Mutating a minibinder against a Rieske domain

The target was a Rieske domain-containing protein from Rubrobacteraceae, possibly a single domain of a larger chain. Its binding site combined a stretch of beta strand with loops rich in glycine, proline and other nonpolar residues. All structures and binding outcomes described here were predicted by computation, and none was measured in an experiment.

Target sequence: MSEQSWVEVCAENDVPHLEGRRVVINGFYVAVFNTEEGFFATGEVCPHMGGPLSDGDVAATTVSCPLHARKIELKTGVVHNDDLSRVLTFPVKVEEGKVLVDARILYTQPEVEEDDDEQDAVA

Starting binder, 69 residues: PRAYRDRLIRLGVSEADIDDAMERDTEEGFAELVEKFTPEQRRWFEGQFQGNIEAFANIMRYEAERARQ

Folding the sequences together gives this model.
């Protein structure tokens, strides 16, 4: 039944243009980016060697990992020159000045620290 | 400034064990730390890092280095 699970993660103005911010969804860190083509969201950990993508340099629709400058395409999560490496991506929308992320994939994991309002909705 | 360290502590990982792994600063030391994880801590580790010890070690080093700036 729950095809989408939109979670408000921050205000639109919390993420300046061409910057990333780390947010928490269901106890997991996710990176949110404000780009020239709108907002994108990925897992926080670079699949190459583990750099925090929210600290990376944003250009166009890519982010460069701060550890080794690997470029990740934000639309797909694919690492440049390594089509076998991919970071999770999440649908994002902005409504009424709020950034919402479709976090359904994260709710298949046990909750680690946050309240789980999803249980109340399923009952 | 040390989000991943703080997350581990909130999950109940021993501060001393984290600091020992950081001081040893080897992939093996971080693997030994992960081997001590409870099931809940392991589930978080798998979700956040997909089991990648090297990525875990690298992000912990990165945070510590940034915190010294």
């Amino acid at each position: 039944m729950s095809e989408q699970s939109w979670v408000e993660v921050c205000a639109e103005n919390d993420v300046p243009h061409l910057e990333g911010r780390r947010v928490v969804i269901n106890g997991f860190y996710v990176a949110v980016f404000n780009t020239e083509e709108g907002f994108f969201a990925t897992g926080e950990v670079c699949p190459h060697m583990g750099g925090p993508l929210s600290d990376g340099d944003v250009a166009a629709t890519t982010v460069s990992c701060p550890l080794h400058a690997r470029k990740i395409e934000l639309k797909t999560g694919v690492v440049h020159n390594d089509d076998l490496s991919r970071v999770l991506t999440f649908p994002v929308k902005v409504e009424e000045g709020k950034v919402l992320v479709d976090a359904r994939i994260l709710y298949t994991q046990p909750e680690v620290e946050e309240d789980d309002d999803e249980q109340d909705a399923v009952a | 400034p040390r989000a991943y360290r703080d997350r581990l502590i909130r999950l109940g990982v021993s501060e001393a064990d984290i600091d020992d792994a950081m001081e040893r600063d080897t992939e093996e030391g971080f693997a030994e730390l992960v081997e001590k994880f409870t099931p809940e801590q392991r589930r978080w580790f798998e979700g956040q890092f997909q089991g990648n010890i090297e990525a875990f070690a690298n992000i912990m080093r990165y945070e510590a280095e940034r915190a010294r700036q």

The binder's N-terminal end and fourth helix met the target around Tyr29, while its fifth helix lay across the loops bearing target Met49, Pro52 and Leu67. Each step mutated the baseline, meaning the best design so far, and was compared with it.

Step 1 evaluated Arg7Gln/Gln48Asn. Binder Arg7, in the first helix, rested against target Gly27 and Tyr29, and binder Gln48, in the fourth, touched that tyrosine and hydrogen-bonded to its backbone. The variant was predicted to bind more weakly than the baseline. It could not be placed reliably on the target. The shorter asparagine may have fitted less well, but the two mutations were not separated.

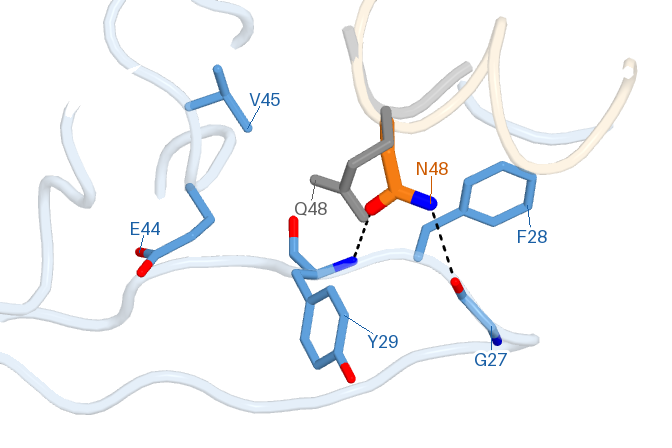
Gln48Asn near target Phe28 and Tyr29, with the old side chain in gray, the new one in orange and target residues in blue. In every panel, a dashed line is a polar contact in that particular model; the description keeps to bonds found in a majority of the models.

Step 2 made Ile59Asp/Tyr62Phe in the fifth helix. The isoleucine covered target Gly50, Gly51 and Pro52, while the tyrosine lay against target Pro52, Pro66 and Leu67 and hydrogen-bonded to target Asp55. Under these mutations, predicted affinity moved downward. The binding geometry was uncertain, though burying a carboxylate against a nonpolar loop and removing a bonding hydroxyl were both plausible costs.

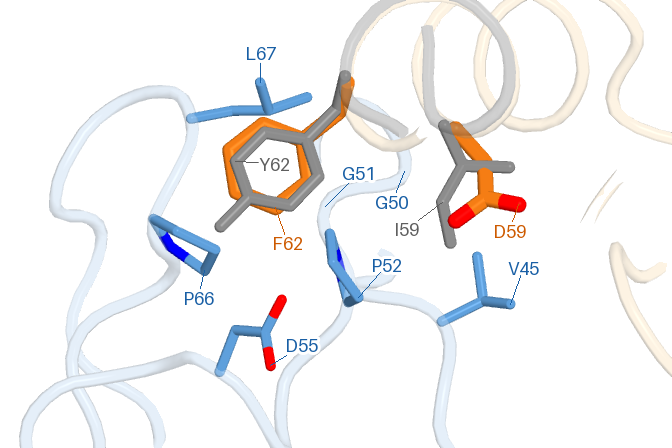
Ile59Asp/Tyr62Phe overlaid on the baseline pose, with target Gly51, Pro52 and Asp55.

Step 3 tried Arg7Tyr/Trp44Leu. The arginine touched target Gly27 and Tyr29, and the tryptophan, in the fourth helix, leaned on target Phe28 and hydrogen-bonded to the backbone of target Gly27. In a word, the prediction was worse. No dependable pose emerged. Leucine lacks both the broad ring and the hydrogen-bond donor of tryptophan, which may have contributed.

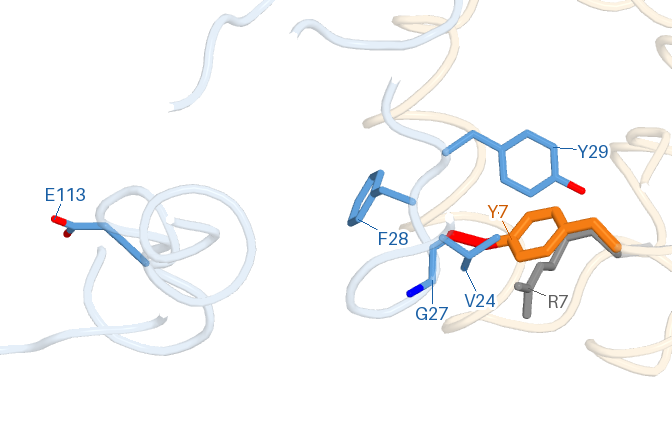
Arg7Tyr beside target Gly27, Phe28 and Tyr29.

Step 4, Arg7His/Ala55Tyr, changed the same arginine along with a fifth-helix alanine that only grazed target Val45, Met49 and Gly50. This variant was expected to bind far less tightly than the baseline. Its contacts could not be established. Tyrosine may have crowded the target loop, although the histidine could also have been responsible.

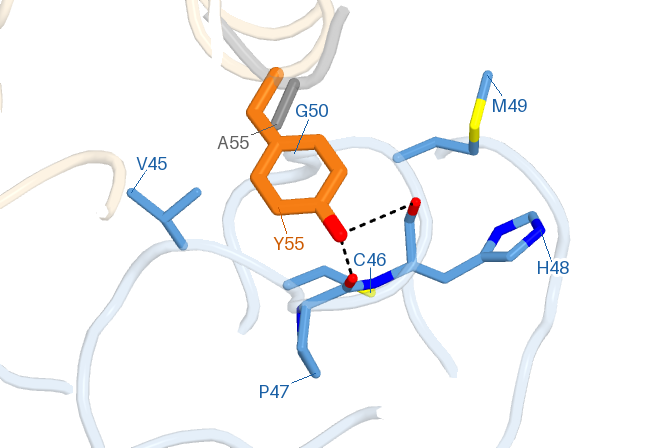
Ala55Tyr and the target loop from Val45 to Gly50.

Step 5 introduced Gln48Leu/Phe49Asn in the fourth helix, where the glutamine bonded to the backbone of target Tyr29 and the phenylalanine sat against target Val45. For this variant, computed affinity declined sharply. There was no trustworthy pose to inspect, but exchanging polar and nonpolar character at these neighboring positions probably mismatched them with their partners.

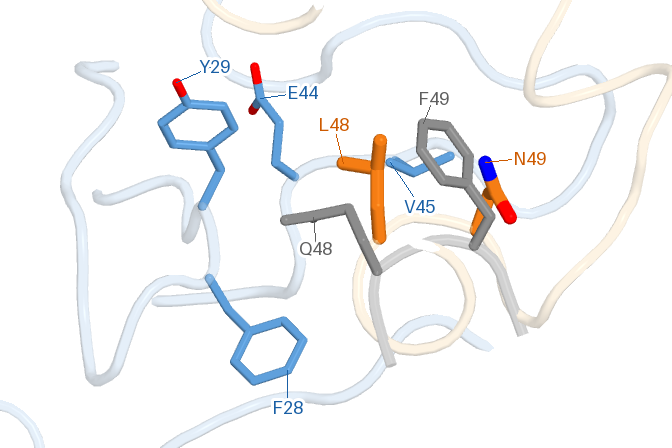
Gln48Leu/Phe49Asn overlaid on the baseline pose, with target Tyr29 and Val45.

Step 6 evaluated Arg43Asn/Asn52Phe. The arginine, in the fourth helix, made only glancing contact with target Phe28, as did the asparagine, in the following loop, with target Pro47. The variant was predicted to bind far more weakly than the baseline. Its placement was unresolved, and such marginal contacts did not explain so large a loss.

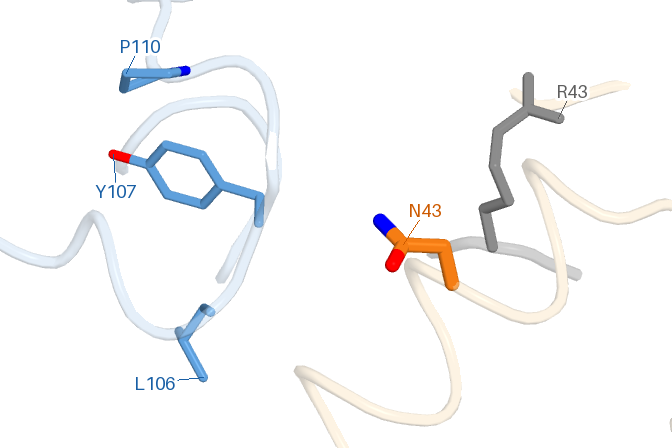
Arg43Asn with target Leu106, Tyr107 and Pro110.

Step 7 made Tyr4Phe in the first helix, where the tyrosine lay against target Tyr29 and Glu44. Under this mutation, predicted affinity moved upward, and the variant became the baseline. Phenylalanine kept both contacts and also reached target Val45. Removing the hydroxyl likely let the ring settle against nonpolar surface without the cost of stripping water from a polar group.

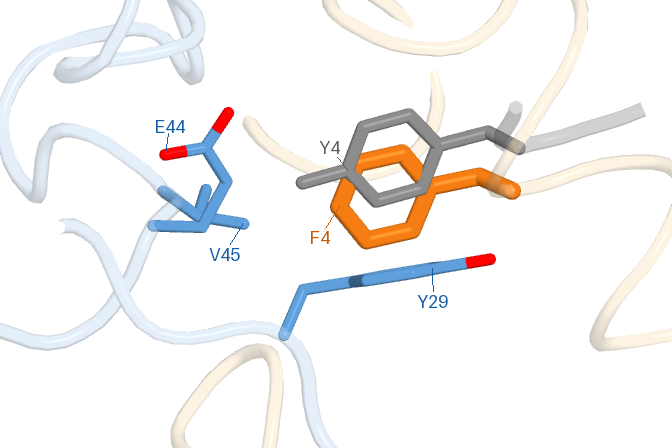
Tyr4Phe among target Tyr29, Glu44 and Val45.

Step 8 tried Ala3Glu/Tyr62Phe. The alanine, in the N-terminal loop, touched target Tyr29 and made a backbone hydrogen bond to it. The tyrosine contacted target Pro52, Pro66 and Leu67 and bonded to target Asp55. Summed up in a word, predicted binding was worse. Binder Glu3 gained a salt bridge to target Arg22, but binder Phe62 lost target Asp55 and Pro66, and binder Phe4 lost target Glu44. The missing hydroxyl may have outweighed the new charge pair, though the larger residue at position 3 was another suspect.

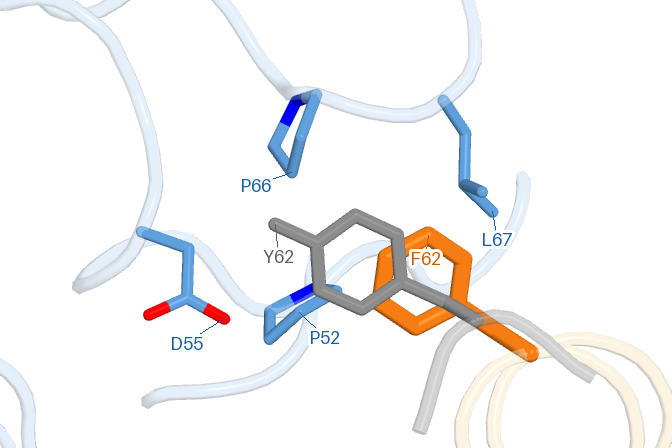
Tyr62Phe with target Pro52, Asp55, Pro66 and Leu67.

Step 9 introduced Arg7Tyr/Ala55Pro. In this baseline the arginine touched target Gly27 and Tyr29 and bonded to the glycine's backbone, while the alanine skimmed the target loop around Met49. The variant was expected to bind much less tightly. No reliable complex was obtained. Proline lacks the backbone NH that helices use for hydrogen bonding and may have distorted the fifth helix, but its effect was not isolated.

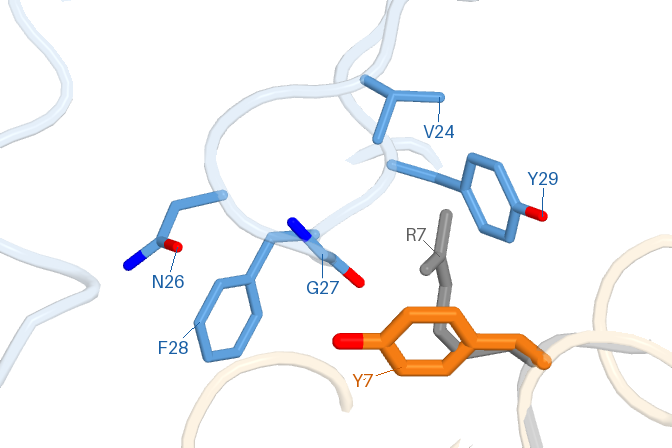
Arg7Tyr overlaid on the baseline pose, with target Gly27 and Tyr29.

Step 10 made Phe4Tyr/Gln48Asn. The phenylalanine contacted target Tyr29, Glu44 and Val45, and the glutamine both touched target Tyr29 and bonded to its backbone. For this variant, modelled affinity declined steeply. The restored tyrosine kept only target Tyr29. The asparagine bonded to the backbones of target Gly27 and Tyr29 and shifted its packing to target Phe28, while binder Arg7 lost its hold on target Gly27. New polar contacts, including a salt bridge from binder Glu63 to target Arg22, apparently could not repay the lost packing.

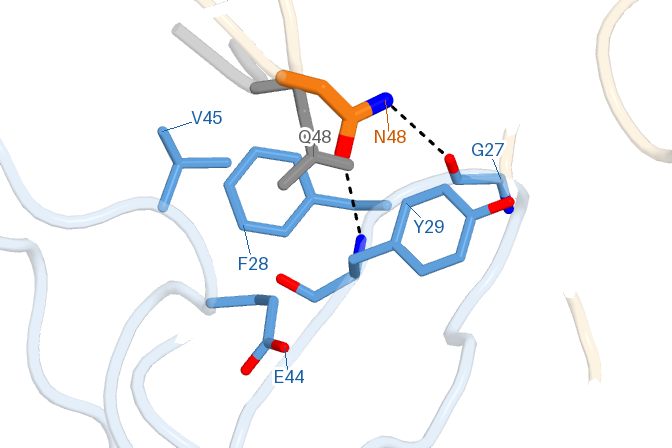
Gln48Asn beside target Gly27, Phe28 and Tyr29.

Step 11 evaluated Arg7Gln/Ile59Met. The arginine lay against target Gly27 and Tyr29, bonding to the former's backbone, and the isoleucine covered target Gly50 and Pro52. The variant was predicted to bind more strongly than the baseline, and both mutations were carried forward. Binder Gln7 kept the packing without the hydrogen bond, and binder Met59 spanned target Val45, Gly51 and Pro52. A bond from binder Asn52 to the backbone of target Pro47 disappeared. Flexible, unbranched methionine may have followed the loop surface better, although the gain could be credited only to the pair.

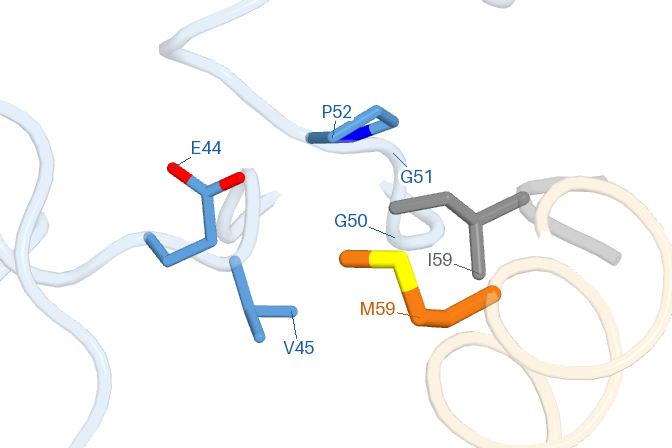
Ile59Met with target Val45, Gly50, Gly51 and Pro52.

Step 12 tried Asn58Tyr/Met59Val in the fifth helix. The asparagine bonded to the backbone of target Met49, and the methionine touched target Val45, Gly51 and Pro52. Under these mutations, predicted affinity moved far downward. The tyrosine met target Met49 and Leu67 without that bond, and the valine reached only target Gly50. The pose shifted, separating binder Tyr62 from target Pro52 and breaking the polar links of binder Tyr62 and Arg66 to target Asp55. A local misfit seemed to have spread along the helix.

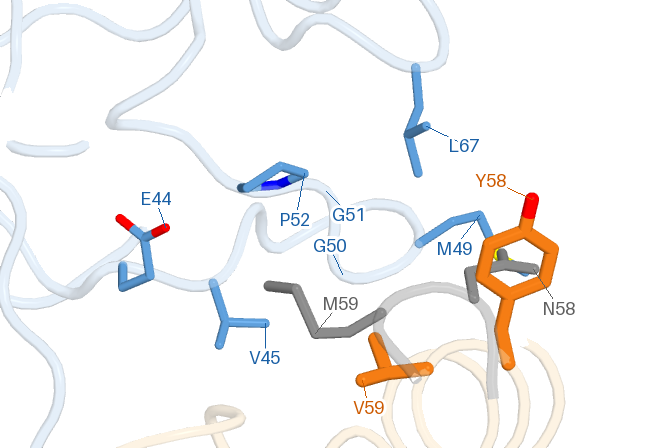
Asn58Tyr/Met59Val with target Met49, Gly50, Pro52 and Leu67.

Step 13 introduced Gln48Met alone. The glutamine contacted target Phe28, Tyr29 and Val45 and bonded to that tyrosine's backbone. The one-word verdict on predicted binding was worse. Methionine retained the aromatic contacts but lost target Val45 and the hydrogen bond, and contacts near the binder's N-terminus rearranged. Because the two side chains are similar in size, the result suggested that the amide itself mattered.

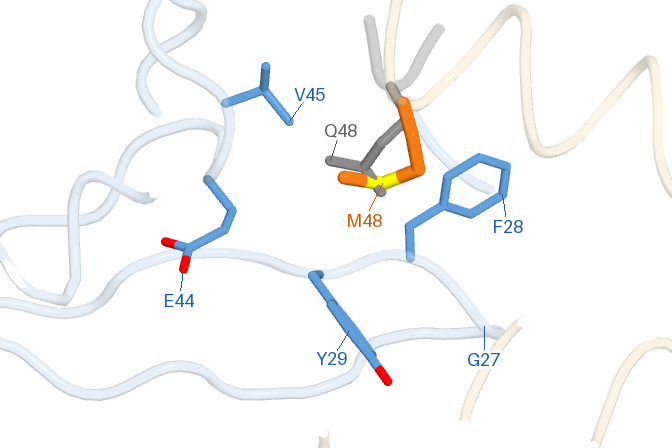
Gln48Met near target Phe28, Tyr29 and Val45.

Step 14 made Glu46Lys/Ala55Lys. The glutamate, in the fourth helix, scarcely reached target Val122, and the alanine rested on target Met49. This variant was expected to bind far more tightly, and it became the baseline. Binder Lys55 stretched along target Val45, Pro47, Met49 and Gly50 and hydrogen-bonded to the proline's backbone, whereas binder Lys46 only brushed target Asp117. Elsewhere, binder Arg2 and Phe4 engaged target Arg22 and binder Arg10 bonded to target Tyr29, at the expense of some nearby packing. The contacts pointed to binder Lys55, whose hydrocarbon stem can pack while its tip donates a bond, but the charge reversal at position 46 may also have helped.

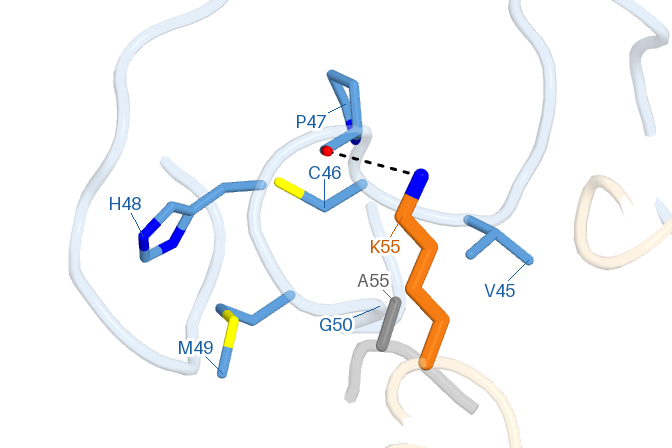
Ala55Lys with target Val45, Pro47, Met49 and Gly50.

Step 15 tried Ala3Ile, at a loop residue that made a backbone hydrogen bond to target Tyr29. For this variant, computed affinity declined greatly. Isoleucine touched target Arg22 and Tyr29, but the backbone bond vanished. Binder Arg2, Phe4 and Glu63 lost interactions with target Arg22, which now lay near the like charge of binder Arg66. The added bulk probably disrupted the network around that target arginine.

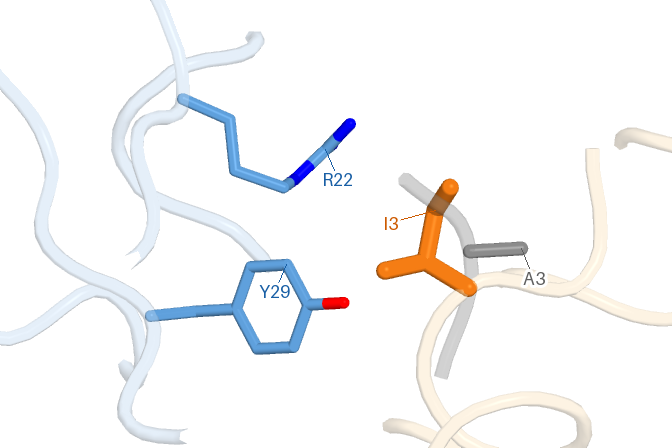
Ala3Ile beside target Arg22 and Tyr29.

Step 16 evaluated Phe49Gly, whose original ring sat against target Val45. The variant was predicted to bind much more weakly than the baseline. Glycine hardly reached the valine, and binder Ala3 and Gln7 lost their hydrogen bonds to the target, despite added packing by binder Trp44. Removing the ring likely left a cavity and may have loosened the fourth helix.

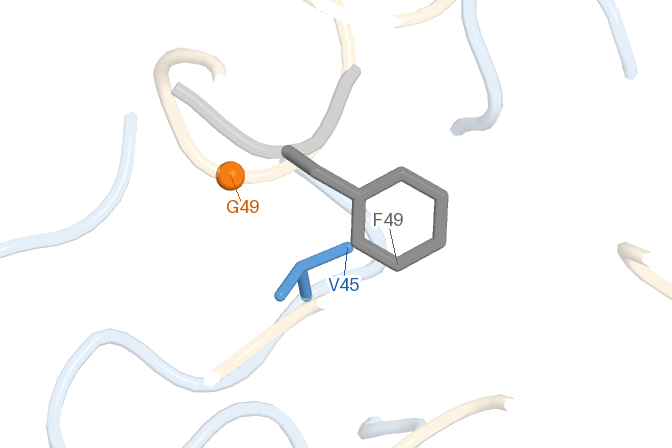
Phe49Gly next to target Val45.

Step 17 introduced Gln48Ile/Lys55Phe. The glutamine touched target Phe28 and Tyr29, the lysine ran along the target's Val45 to Gly50 loop, and each bonded to the target backbone. Under these mutations, predicted affinity moved sharply downward. Isoleucine kept the aromatic contacts and phenylalanine covered target Pro47 through Gly50, but both hydrogen bonds were gone, as were those from binder Gln7 and Arg10. Nonpolar contact alone appeared to be a poor substitute.

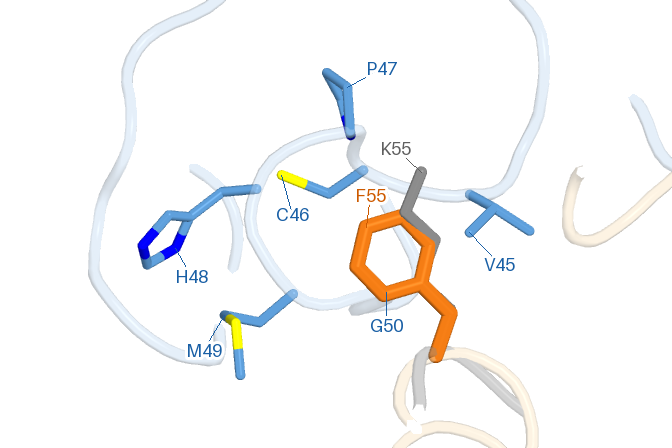
Lys55Phe with target Pro47, His48, Met49 and Gly50.

The best design came from step 14. It carried Tyr4Phe/Arg7Gln/Glu46Lys/Ala55Lys/Ile59Met, had a confidently modelled interface and was predicted to bind far better than the starting binder.

Final sequence: PRAFRDQLIRLGVSEADIDDAMERDTEEGFAELVEKFTPEQRRWFKGQFQGNIEKFANMMRYEAERARQ

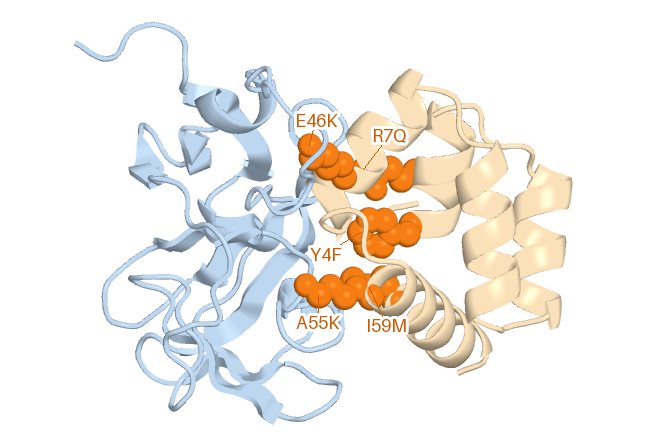
The final complex, with the target in pale blue, the binder in pale orange and side chains that differ from the start as orange spheres.

Overall, the predictions favored a binder that combined close packing with hydrogen bonds to the target's backbone. Around target Gly27 to Tyr29, that meant a small residue at binder position 3, phenylalanine at 4, tryptophan at 44 and glutamine at 48, with glutamine accepted at 7. Against the target loop from Val45 to Pro52, they favored binder Phe49, a long hydrogen-bond donor in Lys55, an amide in Asn58 and a flexible nonpolar chain in Met59. Binder Tyr62 offered its hydroxyl to target Asp55, and binder Glu63 paired with target Arg22. Several of these preferences rested only on paired mutations or modelled contacts.

The clearest things to avoid, according to the predictions, were branched bulk at binder position 3, loss of the amide at 48 and loss of the ring at 49. Paired mutations also argued against aromatic residues or proline at 55, short or acidic side chains at 59, and giving up the hydrogen bonds made by positions 44, 58 and 62.